# Mutating an antibody Fv against a thioredoxin family protein

The target was a thioredoxin family protein from Cytophagales. Its binding site lay mainly on two helices and their adjoining loops, including the end of the chain.

Target sequence: MNAPQTLFSSKTIRQTYTYTEYLALMDQVVAQKQTTGPKQSPELAEYTRLNQYRMHRLDKTLVLDPVLQQLVFQIATPQTWYVLTEAWCGDAAQNLPVIAKVAQVNPNITLTLLLRDEHPELMDAYLTHGGRSIPKLIAMDNSGQELFTWGPRPQALQELVEEHKKNPVKSYPEFLEDVQRWYNADKTQSVQLELTELLKTIYV

Starting Fv: VH: EVQLVESGGGLVQPGGSLRLSCAASGFTLSDLRIHWVRQAPGKGLEWVASIVPGSGNTYYADSVKGRFTISADTSKNTAYLQMNSLRAEDTAVYYCARRGRLSRNGLRVYWGQGTLVTVSS VL: DIQMTQSPSSLSASVGDRVTITCRASQSIRYSLAWYQQKPGKAPKLLIYSASNLASGVPSRFSGSRSGTDFTLTISSLQPEDFATYYCQQVNISLTITFGQGTKVEIK

Folding the sequences together gives this model.
């Protein structure tokens, strides 16, 4: 058994959002100069405002790879894609629009967004190298079996993050700017490739 | 317990037809592909065709396009390979195969035992 | 479509030897690669999926790696039961499948 099926029960899952509802939540917290989660600061509120802009731009310009679309279109079994996220997270802002557009290809896929800090039990079952890293995609079928996970970021970028943690040569804010420059140069190609290879492993 | 059982192999003359069956048990045909893979005597593995039973999407090797048709009947939990215009080079053991679902213990692929098709005058 | 070139076509090795088999794809690193083992008269068995992940029930002496379009299967300490033919397998952009030609491993 992968993760305990009770982690996705009504006793564990609290507030959920569709992508549209999540974007509305971001509008609300940006207007209030706030963010999601219990930690509020001017810095996190500014990250949230920048993330709203990043997500809006991606929603307008994103083009899915045809192979990825074909793989997703062929899925015939209903499933739920849960994603742990927070509005202040830059990795979430860069990857969530891609995940949402992929899920939209096929009505058998229901995308369900969860705030990380409202779901500590679920987040702790899906750590990345011991950390509560987001976004974290967890795909579940209707019988409660885990199909796959993805996140928090493309592997090439994950390696850069791990190297910075081991040998920090820049301040954290400076490193976060490097991460965003990495995404801008990558233009969503790495997350699309990784999802494509993951779905080929599962469905081909 | 997941099982795949091929049937329908035999001796057939060039230009003839034959229909292979792959009966599945222990799982329901779904969005996971069923594959036909063949192996000529003393030769390597050659993928032949695949189907996604739930969507009906099909894929063929160039060597069999226009001659072979893969299909699935989800009510009988069975996939089929209709082979027409058979040639001597189609002589092989034909396997059906299916990937299992990915788990924490890793991936498994299920194979049948194979059914022999001989195309000979 | 992607051509898969395996090398060597055959090899002989002793029990305990490290064995390396290479599969080269003609293009693109976007495609998943799997390794299969086949013993005479038996159906193939999955060893490695997604280039480096160990399949269910496969001993840890088997490992896979990728460098660009070159994929490698390694058996760290060859055992008598590893006498078999090994095939790589890749999924094309068209979602069709290509196997390599195979590598026969003979134990001295």
């Amino acid at each position: 058994m992968n993760a305990p099926q009770t982690l996705f029960s009504s006793k564990t899952i609290r507030q959920t959002y569709t992508y549209t509802e999540y974007l509305a939540l971001m509008d609300q917290v940006v207007a209030q100069k706030q963010t999601t989660g219990p930690k509020q600061s001017p810095e996190l509120a500014e990250y949230t405002r920048l993330n709203q802009y990043r997500m809006h731009r991606l929603d307008k310009t994103l083009v899915l790879d045809p192979v990825l679309q074909q793989l997703v279109f062929q899925i015939a079994t209903p499933q739920t894609w849960y994603v742990l996220t927070e509005a202040w997270c830059g990795d979430a802002a860069q990857n969530l629009p891609v995940i949402a557009k992929v899920a939209q290809v096929n009505p058998n896929i229901t995308l369900t967004l969860l705030l990380r800090d409202e779901h500590p039990e679920l987040m702790d079952a899906y750590l990345t190298h011991g950390g509560r890293s987001i976004p974290k995609l967890i795909a579940m079928d209707n019988s409660g079996q885990e199909l796959f996970t993805w996140g928090p970021r493309p592997q090439a970028l994950q390696e850069l993050v791990e190297e910075h943690k081991k040998n920090p040569v820049k301040s954290y804010p400076e490193f976060l700017e490097d991460v965003q420059r990495w995404y801008n140069a990558d233009k969503t190609q790495s997350v699309q490739l990784e999802l494509t290879e993951l779905l080929k492993t599962i469905y081909v | 317990e997941v099982q795949l059982v091929e049937s329908g192999g035999g001796l057939v003359q060039p230009g003839g037809s034959l229909r292979l069956s792959c009966a599945a048990s222990g799982f329901t045909l779904s969005d996971l592909r069923i594959h036909w893979v063949r192996q000529a005597p003393g030769k390597g593995l050659e993928w032949v065709a695949s189907i996604v039973p739930g969507s009906g999407n099909t894929y063929y090797a160039d060597s069999v396009k226009g001659r072979f048709t893969i299909s699935a009947d989800t009510s009988k939990n069975t996939a089929y390979l209709q082979m027409n215009s058979l040639r001597a080079e189609d002589t092989a053991v034909y396997y059906c195969a299916r990937r299992g679902r990915l788990s924490r213990n890793g991936l498994r692929v299920y194979w049948g035992q194979g059914t022999l098709v001989t195309v000979s005058s | 479509d992607i051509q898969m070139t395996q090398s060597p076509s055959s090899l002989s090795a002793s029990v305990g030897d490290r064995v390396t088999i290479t599969c080269r794809a003609s293009q693109s690193i976007r495609y998943s690669l799997a390794w299969y083992q086949q013993k005479p008269g038996k159906a193939p068995k999955l060893l490695i999926y997604s280039a480096s992940n160990l399949a269910s029930g496969v001993p840890s002496r088997f490992s896979g790696s990728r460098s660009g379009t070159d994929f490698t299967l390694t058996i760290s300490s060859l055992q008598p039961e590893d006498f078999a033919t090994y095939y790589c397998q890749q999924v094309n952009i068209s979602l069709t499948i290509t196997f390599g030609q195979g590598t026969k491993v003979e134990i001295k």

All structures and outcomes here came from computation, and none was measured. Binder residues carry H: (heavy chain) or L: (light chain) and are numbered sequentially along each chain, while target residues have no prefix. Each round mutated the incumbent, the best design up to that point.

## Round 1: H:glycine 54 to alanine and L:isoleucine 97 to threonine

Compared with the starting design, these mutations produced far looser predicted binding. H:Gly54 in CDR-H2 had grazed Ala76, and L:Ile97 in CDR-L3 had grazed Val204. The variant could not be placed reliably on the target. Losing glycine's backbone freedom or putting a polar group beside valine may have hurt, but such faint contacts explained little. The starting design stayed.

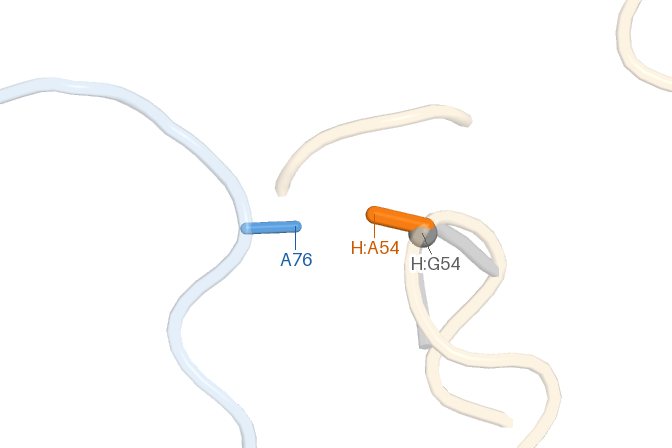
H:glycine 54 to alanine near Ala76, overlaid on the earlier pose, with the old residue gray, the new orange and the target blue. The close-ups each come from a single predicted structure, whose polar contacts are dashed; the discussion ignores those that don't recur across predictions.

## Round 2: L:isoleucine 93 to arginine and L:isoleucine 97 to leucine

This CDR-L3 pair appeared to improve modelled binding. L:Ile93 had only brushed Val67, whereas L:Arg93 packed against it and formed a salt bridge with Asp65. Arginine suits such a spot, offering a hydrocarbon stem to the valine and a positive tip to the acid. L:Leu97 touched Val204 as lightly as isoleucine had, so arginine was the likelier contributor. Both mutations were carried forward.

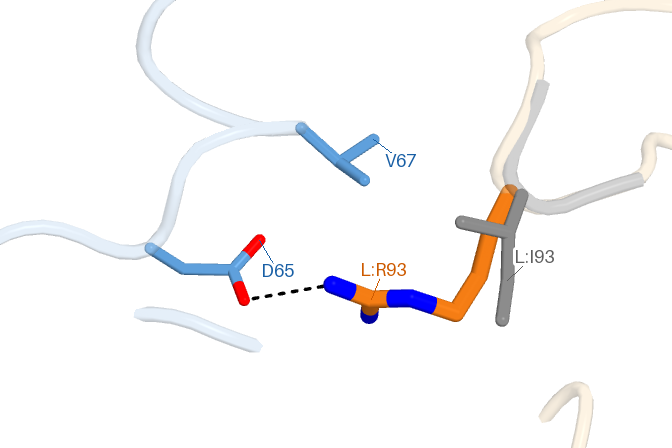
L:isoleucine 93 to arginine, with Asp65 and Val67.

## Round 3: H:aspartate 31 to arginine and L:isoleucine 29 to glutamate

With these mutations present, the binder's hold was predicted to loosen greatly. H:Asp31 in CDR-H1 had rested against Ile75, Ala76 and Tyr203, hydrogen bonding to Thr77 and the Ala76 backbone. A long, positive arginine would struggle to copy that arrangement. L:Ile29 in CDR-L1 had no lasting target contact, though a charge there might have disturbed its loop. No dependable pose emerged to test either idea, and the pair was dropped.

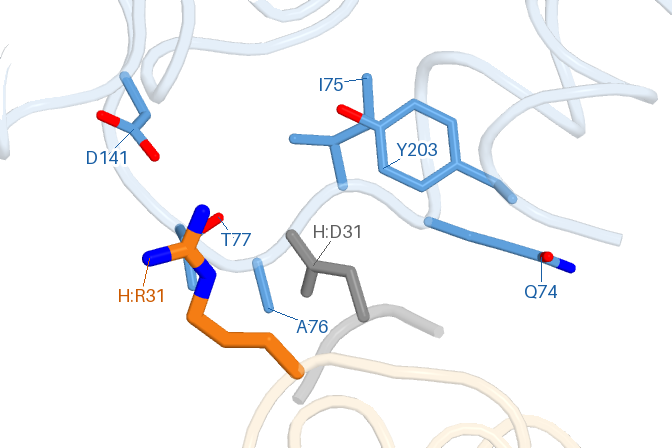
H:aspartate 31 to arginine, overlaid on the earlier pose near Ala76, Thr77 and Tyr203.

## Round 4: H:leucine 32 to isoleucine and L:serine 32 to arginine

In predicted binding, this pair was a large step backward from the incumbent. H:Leu32 in CDR-H1 had packed against Tyr203, and L:Ser32 in CDR-L1 had hydrogen bonded to Glu197 through both backbone and side chain. Arginine beside glutamate sounds attractive, but it may have been too large for a place where serine already reached. The variant's placement was uncertain, and the incumbent stood.

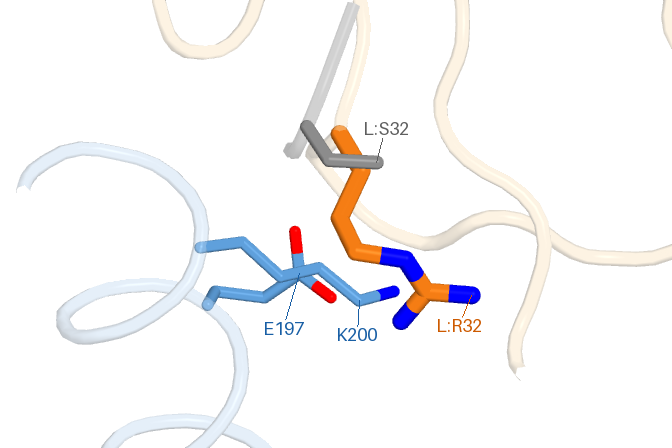
L:serine 32 to arginine, overlaid on the earlier pose near Glu197 and Lys200.

## Round 5: H:aspartate 31 to alanine and H:tyrosine 59 to valine

These mutations were likely a major setback for modelled binding. H:Ala31 merely packed against Thr77, giving up aspartate's hydrogen bonds and other contacts. In CDR-H2, H:Tyr59 had hydrogen bonded to Gln70 and Gln74, while the short, nonpolar valine made no persistent contact.

Elsewhere, H:Ser55 traded packing on Gln74 for a bond to its backbone, L:Tyr31 gained packing on Glu197, and H:Arg99 lost its packing on Val204. The gains apparently could not repay the losses, and neither mutation was kept.

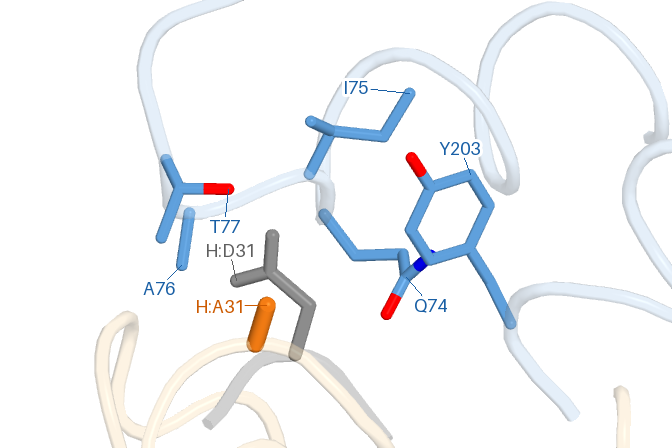
H:aspartate 31 to alanine, with Ile75, Ala76, Thr77 and Tyr203.

## Round 6: H:leucine 107 to valine and L:leucine 97 to lysine

Set against the incumbent, this pair gave much looser computed binding. H:Leu107 in CDR-H3 had skimmed Thr201, as L:Leu97 had Val204. Burying lysine's charge near a hydrophobic residue could have been costly, but without a trustworthy pose that remained a guess. The incumbent was retained.

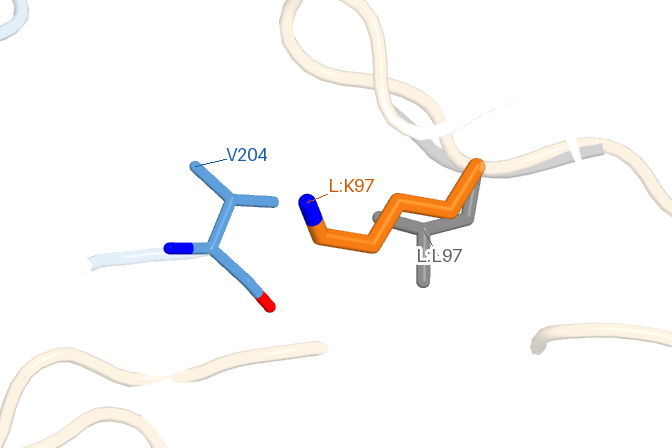
L:leucine 97 to lysine, overlaid on the earlier pose beside Val204.

## Round 7: H:arginine 33 to alanine and L:arginine 30 to serine

These mutations appeared to impair predicted binding. In CDR-H1, H:Ala33 preserved arginine's packing on Val204 and added a backbone-to-backbone hydrogen bond with Tyr203, while H:Asn57 gained a bond to Gln74. In CDR-L1, however, L:Arg30 had lain against Glu197, and serine scarcely reached that residue or Lys200. Removing a positive side chain beside the acid may have outweighed the new bonds. The pair was set aside.

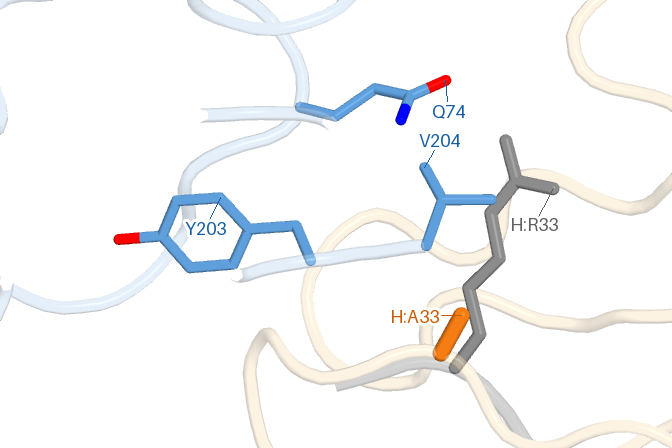
H:arginine 33 to alanine, with Gln74, Tyr203 and Val204.

## Round 8: H:aspartate 31 to glutamine and H:arginine 33 to leucine

Given these mutations, the binder's grip was expected to slacken sharply. The original residues had engaged Ile75 through Thr77, Tyr203 and Val204, and the variant found no convincing pose. Glutamine can hydrogen bond, but it is longer than aspartate and neutral, so it may have fitted poorly. Leucine's share could not be separated out, and both were discarded.

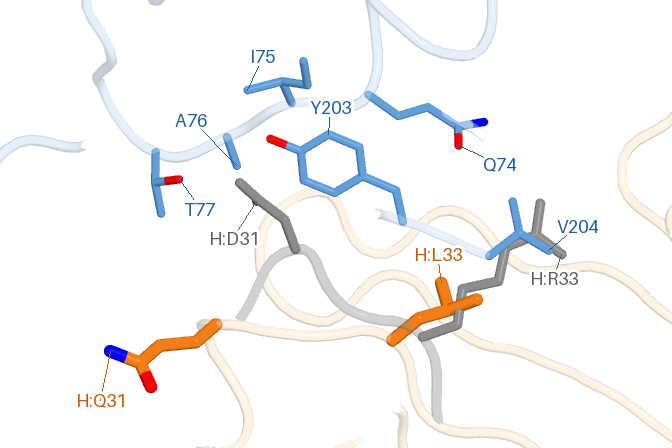
H:aspartate 31 to glutamine and H:arginine 33 to leucine, overlaid on the earlier pose near Thr77, Tyr203 and Val204.

## Round 9: H:arginine 33 to alanine and H:valine 52 to arginine

For computed binding, this pair was an improvement over the incumbent. H:Ala33 again packed on Val204 and bonded backbone to backbone with Tyr203. In CDR-H2, H:Val52 had hardly reached Gln74. The longer H:Arg52 hydrogen bonded to that residue's side chain and backbone, and packed against both it and Tyr203.

The same alanine had been in a losing pair in round 7, so its partner mattered. Plausibly, shrinking H:Arg33 left room for the new arginine. Both mutations joined the incumbent.

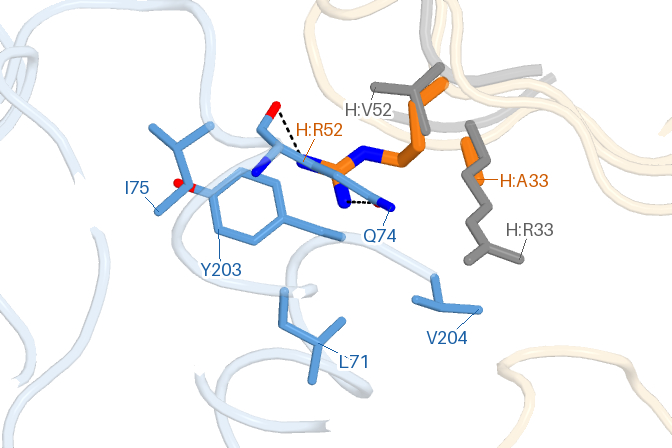
H:arginine 33 to alanine and H:valine 52 to arginine, with Gln74, Tyr203 and Val204.

## Round 10: H:aspartate 31 to serine and H:arginine 104 to tyrosine

By prediction, these mutations were probably a severe setback. H:Asp31 had been bonding to the Ala76 and Thr77 backbones and the Thr77 side chain, a network that serine's hydroxyl seemed unlikely to sustain. H:Arg104 in CDR-H3 had no consistent target contact at this stage. The variant's pose was too uncertain to interpret, and the incumbent remained.

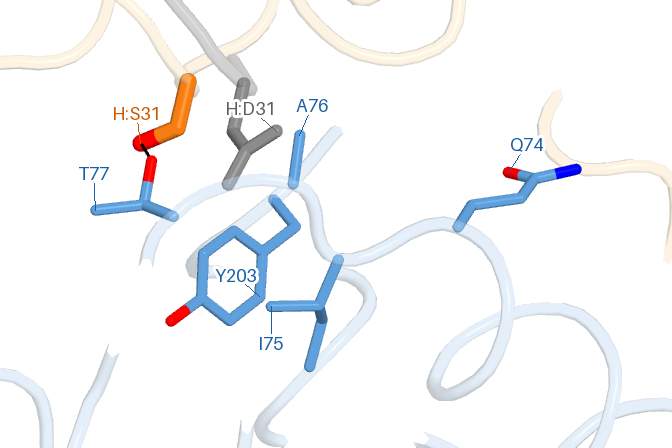
H:aspartate 31 to serine, with Ala76, Thr77 and Tyr203.

## Round 11: L:tyrosine 31 to glutamine and L:arginine 93 to tyrosine

Relative to the incumbent, this pair produced far weaker modelled binding. L:Tyr31 in CDR-L1 had packed against Glu197, which glutamine only grazed. L:Tyr93 kept the packing on Val67 but, being neutral, lost the salt bridge to Asp65. A new hydrogen bond from L:Ser32 to Lys200 evidently did not compensate. This fitted a role for the charge pair without isolating it, and both mutations were dropped.

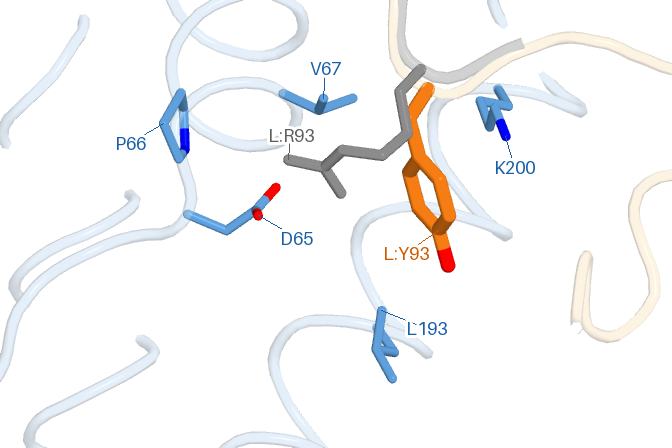
L:arginine 93 to tyrosine, with Asp65, Pro66 and Val67.

## Round 12: H:glycine 54 to arginine and H:arginine 99 to tryptophan

These mutations seemed to impair predicted binding severely. H:Arg99 in CDR-H3 had packed on Val204 and hydrogen bonded to its backbone, while H:Gly54 had sat just within reach of Ala76. A rigid tryptophan may have failed to replace arginine's flexible, charged reach, or the bulk replacing glycine may have crowded CDR-H2. No reliable pose settled the matter, and the incumbent held.

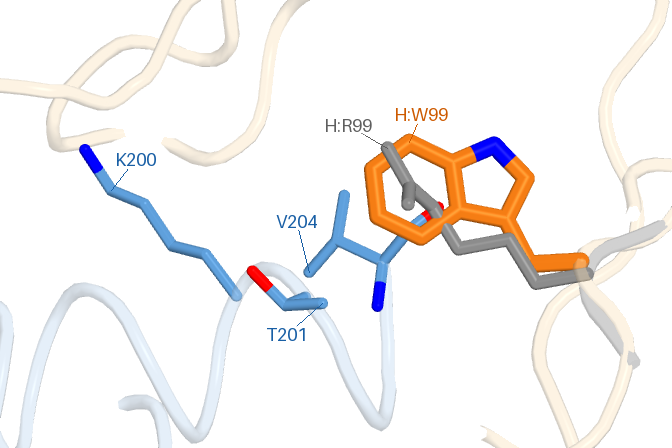
H:arginine 99 to tryptophan, overlaid on the earlier pose near Lys200, Thr201 and Val204.

## Round 13: H:arginine 52 to tyrosine and H:asparagine 57 to aspartate

With this CDR-H2 pair in place, the binder's hold was computed to loosen greatly. Both original residues had packed against Gln74, with H:Arg52 also hydrogen bonding to it and leaning on Tyr203. Tyrosine probably could not reproduce those bonds, and aspartate added a charge with no obvious partner. The variant could not be positioned with confidence and was not kept.

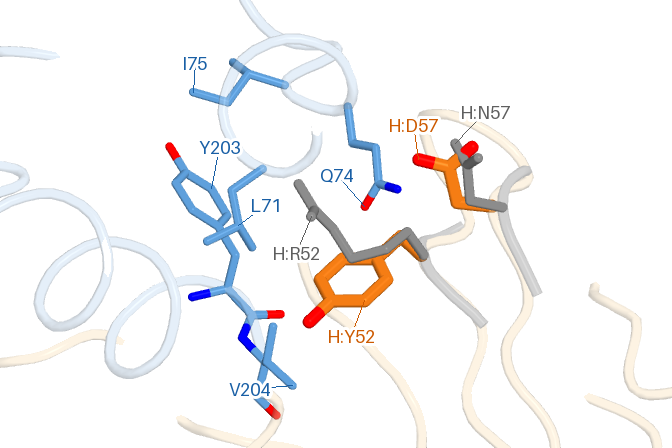
H:arginine 52 to tyrosine and H:asparagine 57 to aspartate, overlaid on the earlier pose near Gln74 and Tyr203.

## Round 14: H:alanine 33 to phenylalanine and L:isoleucine 29 to leucine

In terms of predicted binding, this pair was an advance on the incumbent. H:Phe33 kept alanine's backbone bond to Tyr203 and its packing on Val204, and now packed against Tyr203 too, as suits an aromatic ring beside hydrophobic residues. H:Arg52 switched its backbone partner from Gln74 to Leu71. L:Leu29, like isoleucine, made no regular target contact, so phenylalanine was the likelier cause, though this was not isolated. Both mutations were kept.

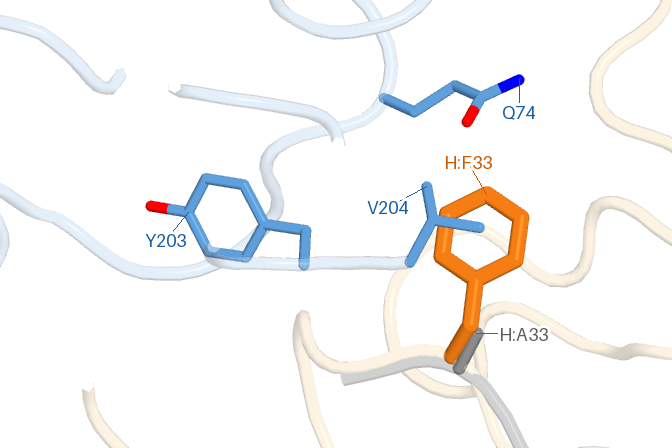
H:alanine 33 to phenylalanine, with Gln74, Tyr203 and Val204.

## The final design

The best design came from round 14 and carried H:Phe33, H:Arg52, L:Leu29, L:Arg93 and L:Leu97. It was predicted to bind far better than the start, with a confidently modelled interface.

Final Fv: VH: EVQLVESGGGLVQPGGSLRLSCAASGFTLSDLFIHWVRQAPGKGLEWVASIRPGSGNTYYADSVKGRFTISADTSKNTAYLQMNSLRAEDTAVYYCARRGRLSRNGLRVYWGQGTLVTVSS VL: DIQMTQSPSSLSASVGDRVTITCRASQSLRYSLAWYQQKPGKAPKLLIYSASNLASGVPSRFSGSRSGTDFTLTISSLQPEDFATYYCQQVNRSLTLTFGQGTKVEIK

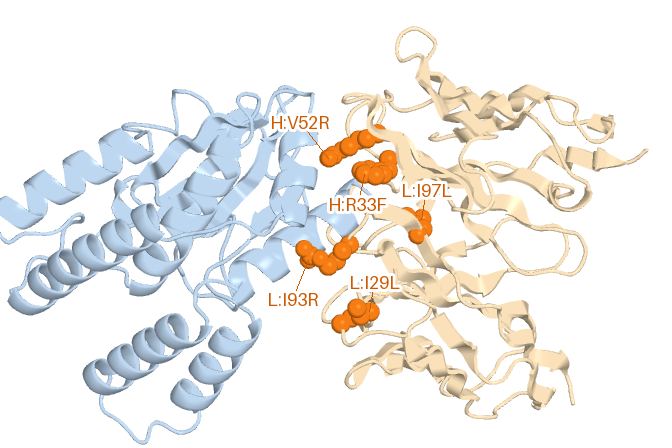
The final complex, with the target pale blue, the binder pale orange and side chains that differ from the start as orange spheres.

## What this target wanted from a binder

The predictions favored enclosing Tyr203 and Val204 with hydrophobic side chains, H:Leu32 and the aromatic H:Phe33, while H:His35 and H:Arg99 bonded to the Val204 backbone. Around Gln74 they favored far-reaching hydrogen bond donors, H:Arg52 and H:Tyr59, and beside Ala76 and Thr77 the short, acidic H:Asp31. On the light chain, they favored the positive L:Arg93 at Asp65, with the small, polar L:Ser32 and aromatic L:Tyr31 at Glu197.

They argued against replacing H:Asp31, since arginine, alanine, glutamine and serine each accompanied a large loss. Swapping H:Arg52, H:Arg99 or L:Arg93 for aromatics, enlarging H:Gly54 or L:Ser32, and making L:97 polar or charged also fared poorly. Because mutations always came in pairs, each single-position preference remained an inference.